# Engineering a nanobody against an HNH endonuclease

The target is an HNH endonuclease from an unclassified Mesorhizobium, or possibly one domain of it: MPDTEGKMSPEEQKKAIDWLNRKAPNMVCPACKHSSFAIVEHILTPQIHYGGSIIMGGPNYPQFMVVCNNCSHMLTFSAIASGVIPKDPSDGK

The starting nanobody is: DVQLQESGGGLVQAGGSLRLSCAASGSTFFTYSMGWWRQAPGKEREFVARIYFLDDTELADSVKGRFTISIDSAENTLALQMNRLKPEDTAVYYCFADSSPKYWGQGTQVTVSS

Here is the predicted structure of the unmutated complex.
Amino acid sequence: MPDTEGKMSPEEQKKAIDWLNRKAPNMVCPACKHSSFAIVEHILTPQIHYGGSIIMGGPNYPQFMVVCNNCSHMLTFSAIASGVIPKDPSDGK
Amino acid sequence: DVQLQESGGGLVQAGGSLRLSCAASGSTFFTYSMGWWRQAPGKEREFVARIYFLDDTELADSVKGRFTISIDSAENTLALQMNRLKPEDTAVYYCFADSSPKYWGQGTQVTVSS
Repeated sequence: MPDTEGKMSPEEQKKAIDWLNRKAPNMVCPACKHSSFAIVEHILTPQIHYGGSIIMGGPNYPQFMVVCNNCSHMLTFSAIASGVIPKDPSDGK
Repeated sequence: DVQLQESGGGLVQAGGSLRLSCAASGSTFFTYSMGWWRQAPGKEREFVARIYFLDDTELADSVKGRFTISIDSAENTLALQMNRLKPEDTAVYYCFADSSPKYWGQGTQVTVSS
């Protein structure tokens, strides 16, 4: 669970970096081809478009993000599908 | 292989300033923060400063108000501006990247003479 400032816990941070090292050990930035990235310490949840409305409590797609240290290109990954945070057990039985 | 390379160390008179830089090179790596540690002769390594994404910084109490850590986005390097240096700041300064595993530079000597 994130802390009161929305930062990933130490366990979540370890899961994210271990997952990246396992799945993306040779990743290069698609824009500039450099290979050094900062991991953003927050989980991001983009707003679903409901035609101009905001609906709370619907489905969401939590993401963690890495940022290229050379050109600032941002890349996101599913926080749930990567296992960084657990699947919500109240969602789909 | 990831390599961290420090530069900017040297000899300076007490009250003077130095600016250290650290550049990363090599294979793909991911890090939460980068920073500086130092080791004086006969002492253990001690934390100096750390910076997270979006310029969230931490500094050791002994250097607050004198040292500033930053990312130079034009040069893509980590920097440590050291002002009002004291003889007690004499140490080897190491760049580090908080990754898995953690990466360390080779170190750069800073000597502050009275």

Residues are numbered sequentially along each chain, not by an antibody convention. The structures and binding effects described here may be reasonable, but all are computed and none is measured.

The site centres on a target strand. In the nanobody's first binding loop, CDR1, Phe29 and Thr31 form backbone hydrogen bonds with target Ser35, Phe37 and Ile39. Between them, Phe30 rests in a hydrophobic patch of target Leu20, Met27, Phe37, Ile39 and Val66. Binder Thr28 meets the target's Pro25–Met27 loop, while binder Tyr32 and Ser100 (CDR3) lie against the helix carrying target Ile17. In CDR2, Phe53 covers target Val40 and Val67.

Each candidate is made from, and compared with, the best design so far, called the incumbent.

1. Thr28Arg/Phe29Leu is expected to give a weaker binder. Arg28 hydrogen-bonds to target Asn21 and the Pro25 backbone, but gives up threonine's bond to the Met27 backbone. Leu29 keeps the strand pairing and loses contact with target Ser36. Binder Tyr32 and Ser100 also lose hydrogen bonds, suggesting that the disturbance spreads beyond the mutated residues.

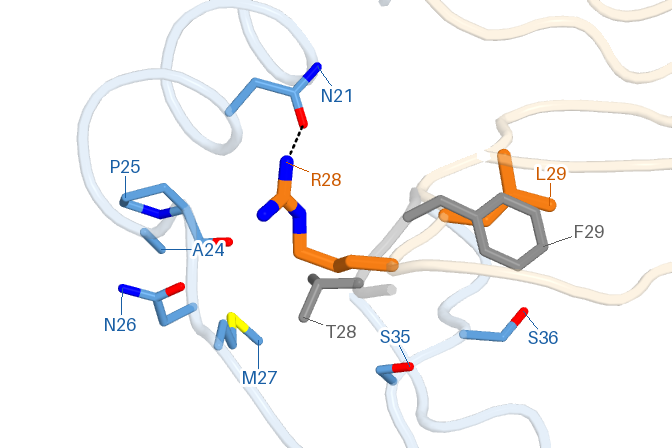
Thr28Arg/Phe29Leu near target Asn21, Pro25, Met27 and Ser36, with old side chains gray, new ones orange and target residues blue. In every panel, a dashed line is a polar contact in that particular model; some don't hold up in repeat predictions, and the text doesn't count them.

2. Phe29Gly is predicted to destabilize the complex. The backbone pairing survives, but the contact with target Ser36 goes, and binder Thr28 loses much of its hold on the target loop. Glycine's flexibility may leave CDR1 less able to position that neighbour.

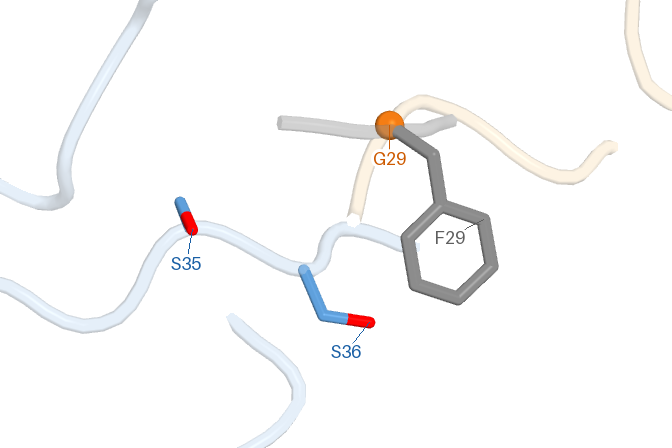
Phe29Gly beside target Ser35 and Ser36.

3. The Gly26Ser/Tyr32Asp candidate is expected to be a much weaker binder. Gly26 only grazes target Ser35, whereas Tyr32 lies against target Met8, Gln13, Ile17 and Ile39. The candidate cannot be placed reliably on the target. A charge in those largely nonpolar surroundings is a likely cause, although the two mutations are not separated.

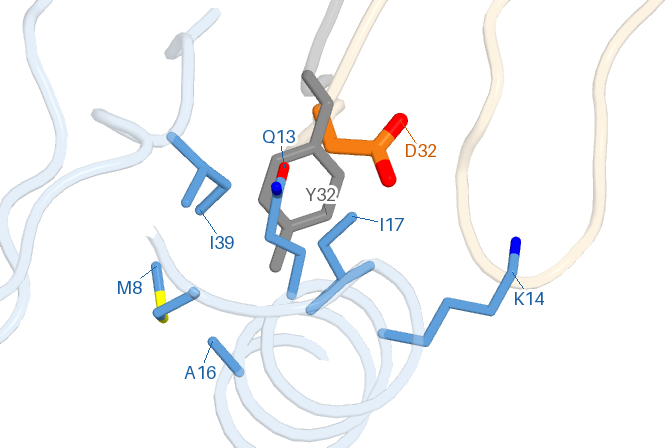
Tyr32Asp among target Met8, Gln13, Ile17 and Ile39.

4. Ser27Asp/Phe53Arg leaves predicted binding essentially unchanged. Either residue at position 27 merely brushes target Ser35. Arg53 retains contact with target Val40 and exchanges Val67 for a hydrogen bond to His42, so a polar gain may offset a nonpolar loss. The starting design remains the incumbent.

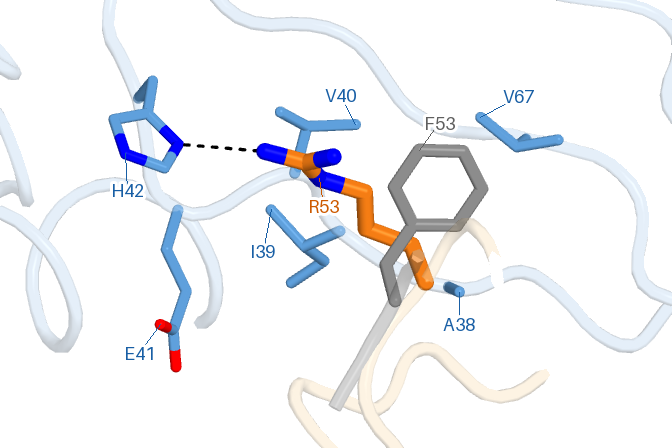
Phe53Arg near target Val40, His42 and Val67.

5. Gly26Ile/Tyr32Ile is predicted to stabilize the complex. Ile26 makes no lasting contact, and Ile32 keeps target Gln13 and Ile17 while dropping tyrosine's other interactions. The gains lie elsewhere: binder Ser27 forms a backbone hydrogen bond to target Ser35, and binder Phe53 and Leu54 reach target Glu41 and Met74, respectively, though contacts with target Ser36 and Val67 lapse. The nanobody may be settling differently, and neither mutation can be credited alone. Both are carried forward.

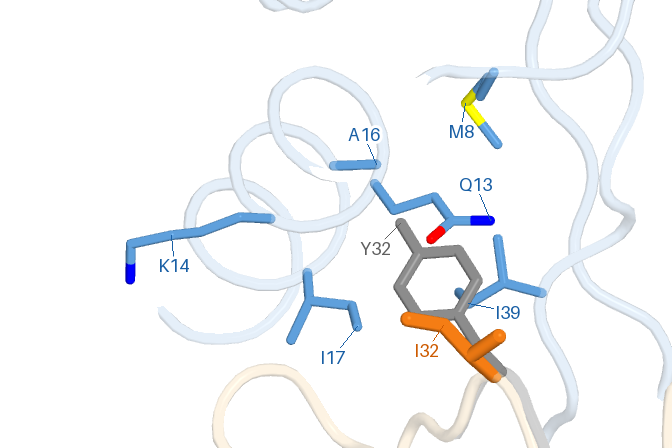
Tyr32Ile among target Met8, Gln13, Ile17 and Ile39.

6. With Ser27Asn/Ser100Thr, a weaker binder is expected. Asn27 preserves the backbone bond to target Ser35, and Thr100 adds target Ile17 to serine's contact with Lys14. Binder Ile32 gains target Ile39, while binder Phe53 loses target Glu41. These exchanges do not clearly explain the result.

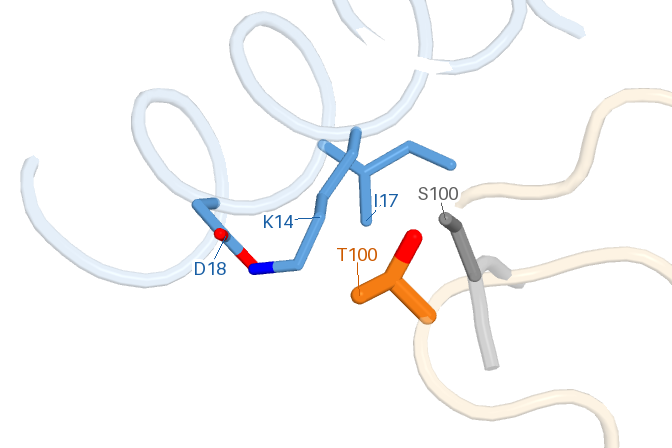
Ser100Thr beside target Lys14, Ile17 and Asp18.

7. Lys102Asp is expected to yield a stronger binder. In CDR3, Lys102 has no persistent partner, but Asp102 forms a salt bridge with target Lys14. Reversing the charge probably suits this positive spot on the helix. Nearby packing also adjusts: target Ile17 passes from binder Ile32 to Phe30, and Ile32 picks up target Lys14 and Ile39. This candidate becomes the incumbent.

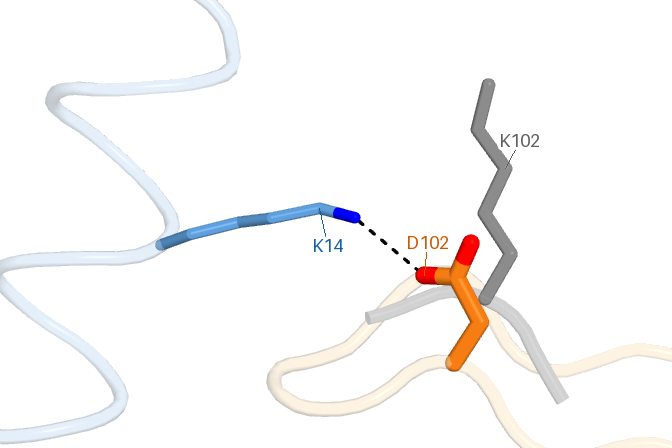
Lys102Asp opposite target Lys14.

8. Phe53Ile is predicted to make the complex less stable. Isoleucine keeps target Val40 but trades Glu41 for Val67, and the binder's framework residue Ile71 parts from target Asn69. A short, branched side chain may span this surface less well than a ring.

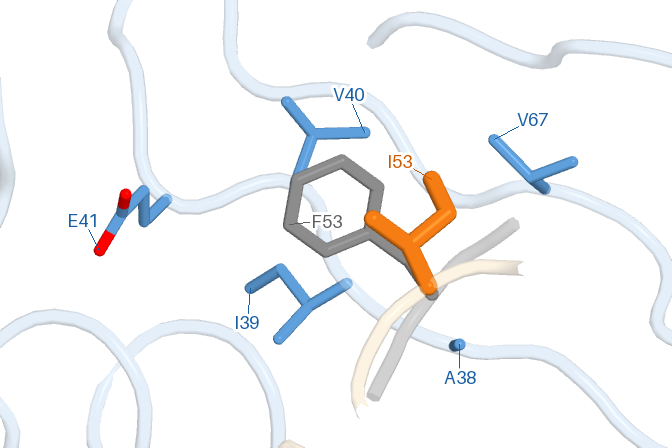
Phe53Ile near target Val40, Glu41 and Val67.

9. Phe30Ser/Ser100Arg is predicted to destabilize the complex severely. Serine removes the ring that sits among target Ile17, Leu20, Met27 and Phe37. Arginine replaces a small residue hydrogen-bonded to target Asp18 and Asn21, adding positive charge near Lys14. Either could be harmful, and the modelled arrangement is too uncertain to show new contacts.

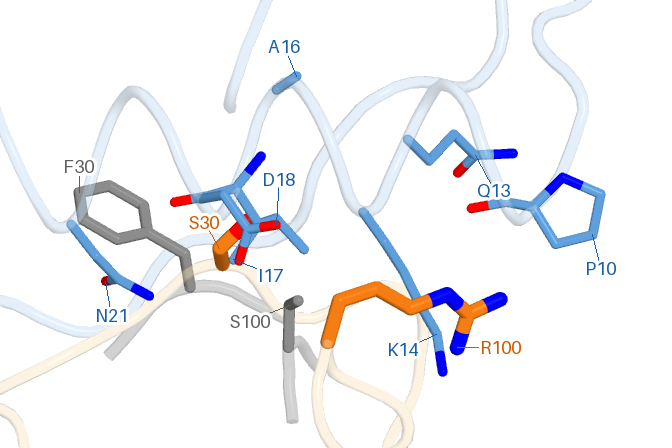
Phe30Ser/Ser100Arg laid onto the incumbent's pose, with target Lys14, Ile17, Asp18 and Asn21.

10. Phe30Ser/Asp98Pro is expected to produce a far weaker binder. Besides losing the same ring, it removes the salt bridge between binder Asp98 and target Lys14, and proline may distort CDR3. No dependable binding geometry emerges, so these explanations rest on the incumbent's contacts.

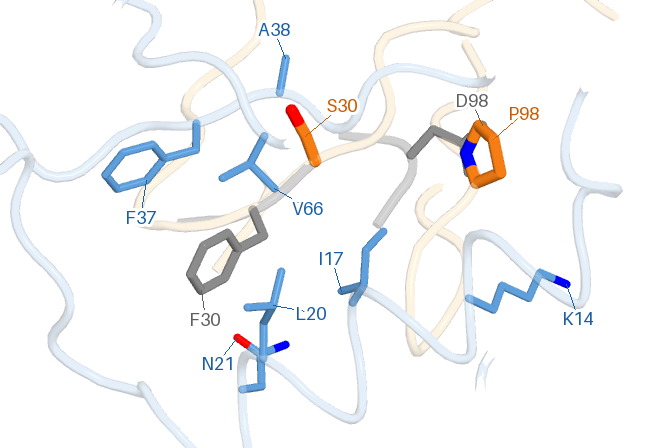
Phe30Ser/Asp98Pro with target Lys14, Ile17, Leu20 and Phe37.

11. For Phe30Ser/Asp102Asn, the prediction is a greatly destabilized complex. Ser30 reaches only Ile17 of the target's hydrophobic patch, and Asn102 reduces the salt bridge with target Lys14 to a hydrogen bond. Every candidate containing Phe30Ser fares badly, which points to the vacated patch, although that mutation is never tested alone.

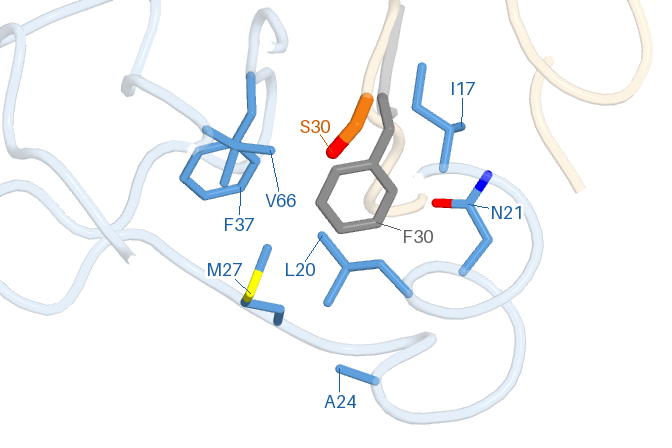
Phe30Ser among target Ile17, Leu20, Met27 and Phe37.

12. The Phe30Trp candidate is expected to be a weaker binder. Tryptophan retains all of phenylalanine's partners and adds target Val66, so lost contacts are not the explanation. The larger ring may fit the patch less comfortably: touching more of the target need not mean fitting it better.

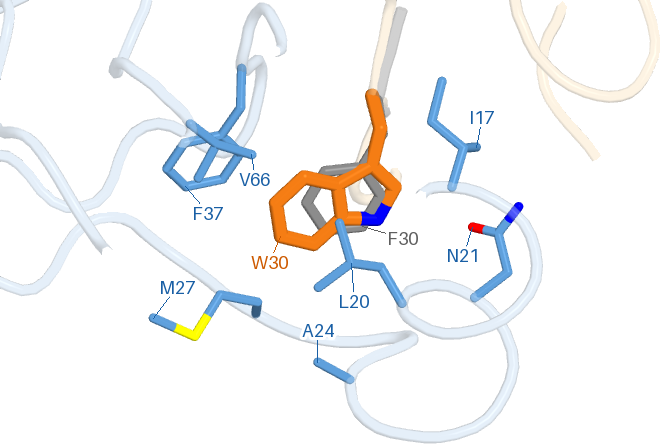
Phe30Trp among target Leu20, Met27, Phe37 and Val66.

13. Ile32Ser/Ser99Glu is predicted to destabilize the complex sharply. In the incumbent, Ile32 rests against target Gln13, Lys14 and Ile39, and Ser99 makes a backbone hydrogen bond to that lysine. The candidate's position on the target is unresolved. Loss of nonpolar bulk at position 32 is a plausible cause, but the glutamate may contribute.

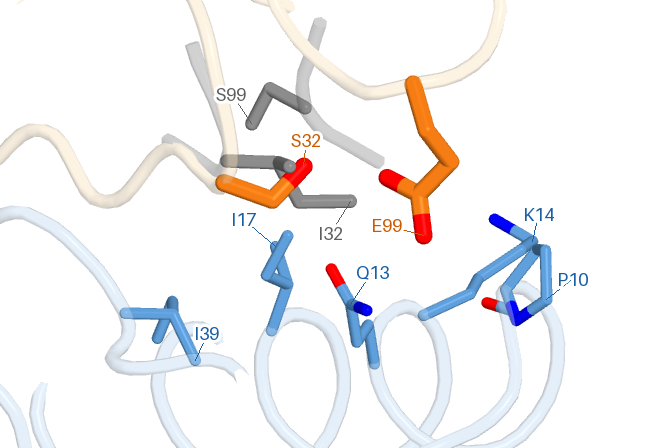
Ile32Ser/Ser99Glu near target Gln13, Lys14, Ile17 and Ile39.

14. Thr28Val/Ile32Thr is expected to make a much weaker binder. Valine resembles threonine in shape and keeps its packing, but has no hydroxyl to bond with the backbone of target Pro25 and Met27. Thr32 retains only target Gln13. Both mutations roughly conserve size, suggesting that polarity matters at one or both positions.

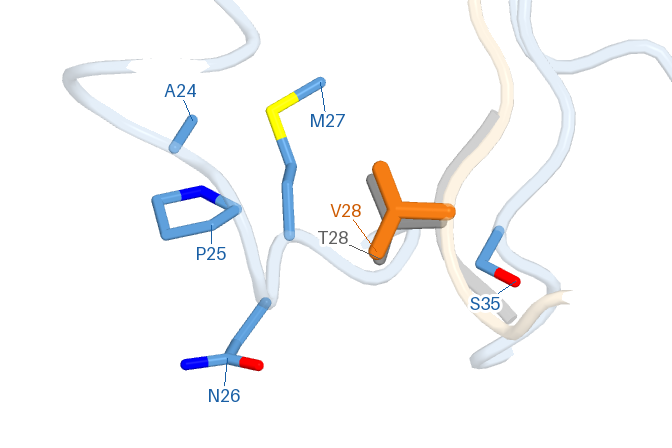
Thr28Val against target Pro25, Asn26 and Met27.

15. Asp56Asn/Glu58Asp is predicted to stabilize the complex. Neither CDR2 position touches the target consistently, before or after, so contacts offer no explanation. Binder Asp56 lies near target Glu41 in the starting design, and removing its charge might ease a longer-range repulsion, but this is conjecture. Both mutations join the incumbent.

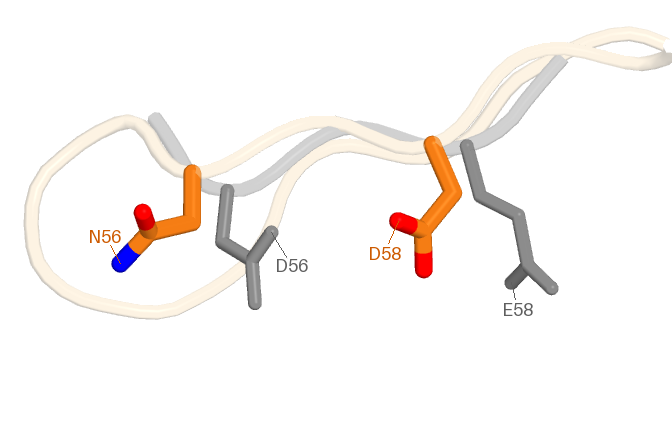
Asp56Asn/Glu58Asp, with no target residue near enough to draw.

16. Phe53Ile, now made in the new incumbent, is predicted to destabilize the complex greatly. The ring lies along target Ile39, Val40 and Glu41, whereas isoleucine meets Ala38 and Val67. Binder Leu54 loses target Val67 and Met74, and binder Ile71 loses target Asn69. This wider disruption may explain why the same mutation costs more here than in candidate 8.

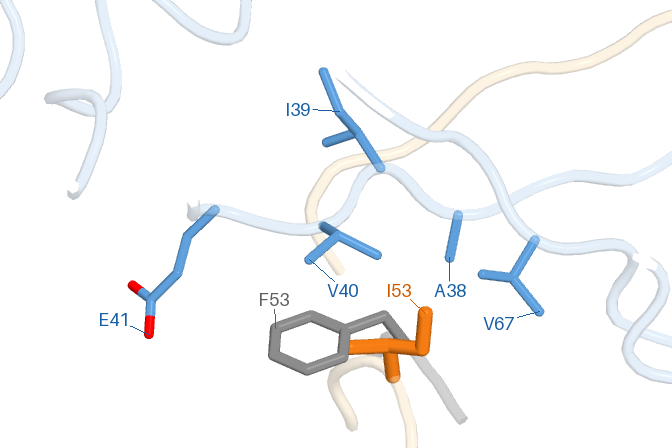
Phe53Ile beside target Ala38 through Glu41 and Val67.

17. From Phe30Leu/Leu54Ile, a far weaker binder is expected. Leu30 stays in the hydrophobic patch and gains target Val66, but no longer reaches Met27. Ile54 only skims target Val67 and Met74, against which leucine sits firmly. Both replacements are hydrophobic, so the loss probably reflects shape at one or both sites.

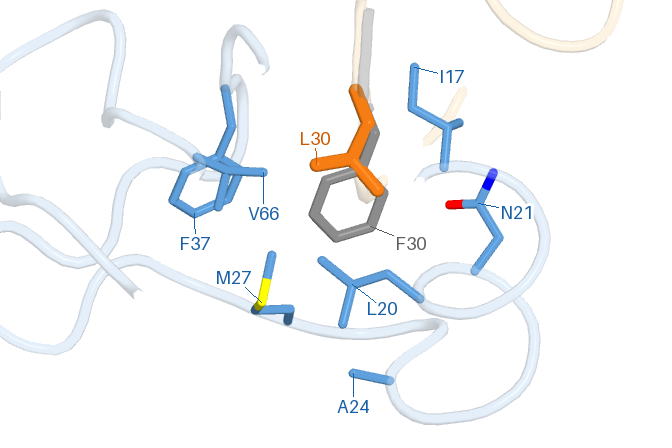
Phe30Leu among target Ile17, Leu20, Met27, Phe37 and Val66.

18. Thr28Ser/Ser99Tyr is predicted to leave the complex much less stable. Ser28 keeps the hydrogen bonds to the target loop but, lacking a methyl group, loses packing against Pro25 and Met27. Tyr99 turns a marginal contact into interactions with target Lys14, Ile17 and Asn21, while binder Ile32 loses target Ile39. The missing methyl, crowding by tyrosine, or both could be responsible.

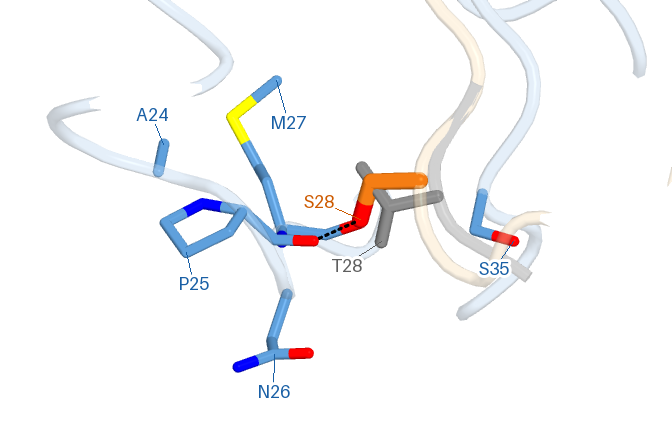
Thr28Ser against target Pro25, Asn26 and Met27.

19. The Phe29Asp/Phe30Ile candidate is expected to be a much weaker binder. It alters both a residue paired with target Ser35 and Phe37 and the ring in the adjacent hydrophobic patch, and no trustworthy placement results. Aspartate generally favors strands poorly, and isoleucine may not fill the ring's space, but their effects cannot be separated.

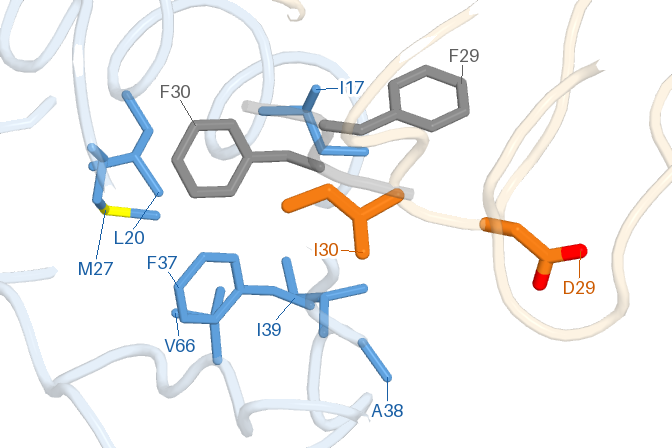
Phe29Asp/Phe30Ile near target Leu20, Met27, Phe37 and Ile39.

The best design is candidate 15, which carries Gly26Ile/Tyr32Ile/Asp56Asn/Glu58Asp/Lys102Asp and is expected to be a far stronger binder than the starting nanobody. Its interface is modelled with confidence, and its sequence is: DVQLQESGGGLVQAGGSLRLSCAASISTFFTISMGWWRQAPGKEREFVARIYFLDNTDLADSVKGRFTISIDSAENTLALQMNRLKPEDTAVYYCFADSSPDYWGQGTQVTVSS

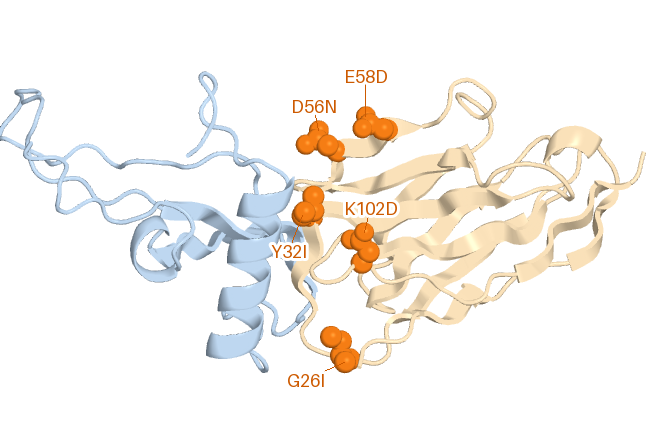
The final complex, with the target pale blue, the binder pale orange and side chains that differ from the start as orange spheres.

Against this target, the predictions favor a binder built around CDR1, with the backbone at positions 29 and 31 paired to the target strand. Phenylalanine is preferred at 29, and also at 30, where it occupies the patch of target Ile17, Leu20, Met27 and Phe37. Threonine at 28 offers the target loop both a hydroxyl and a methyl group, and isoleucine at 32 supplies nonpolar bulk between helix and strand. Much of this evidence comes from paired mutations.

Around that core, the predictions favor phenylalanine at binder position 53, where arginine also appears tolerated, and leucine at 54 against target Val67 and Met74. In CDR3, Asp98 and Asp102 complement target Lys14, and a small Ser100 hydrogen-bonds to target Asp18. The predictions argue against glycine at 29, a smaller or larger side chain at 30, polar residues at 32, isoleucine at 53 and positive charge near target Lys14.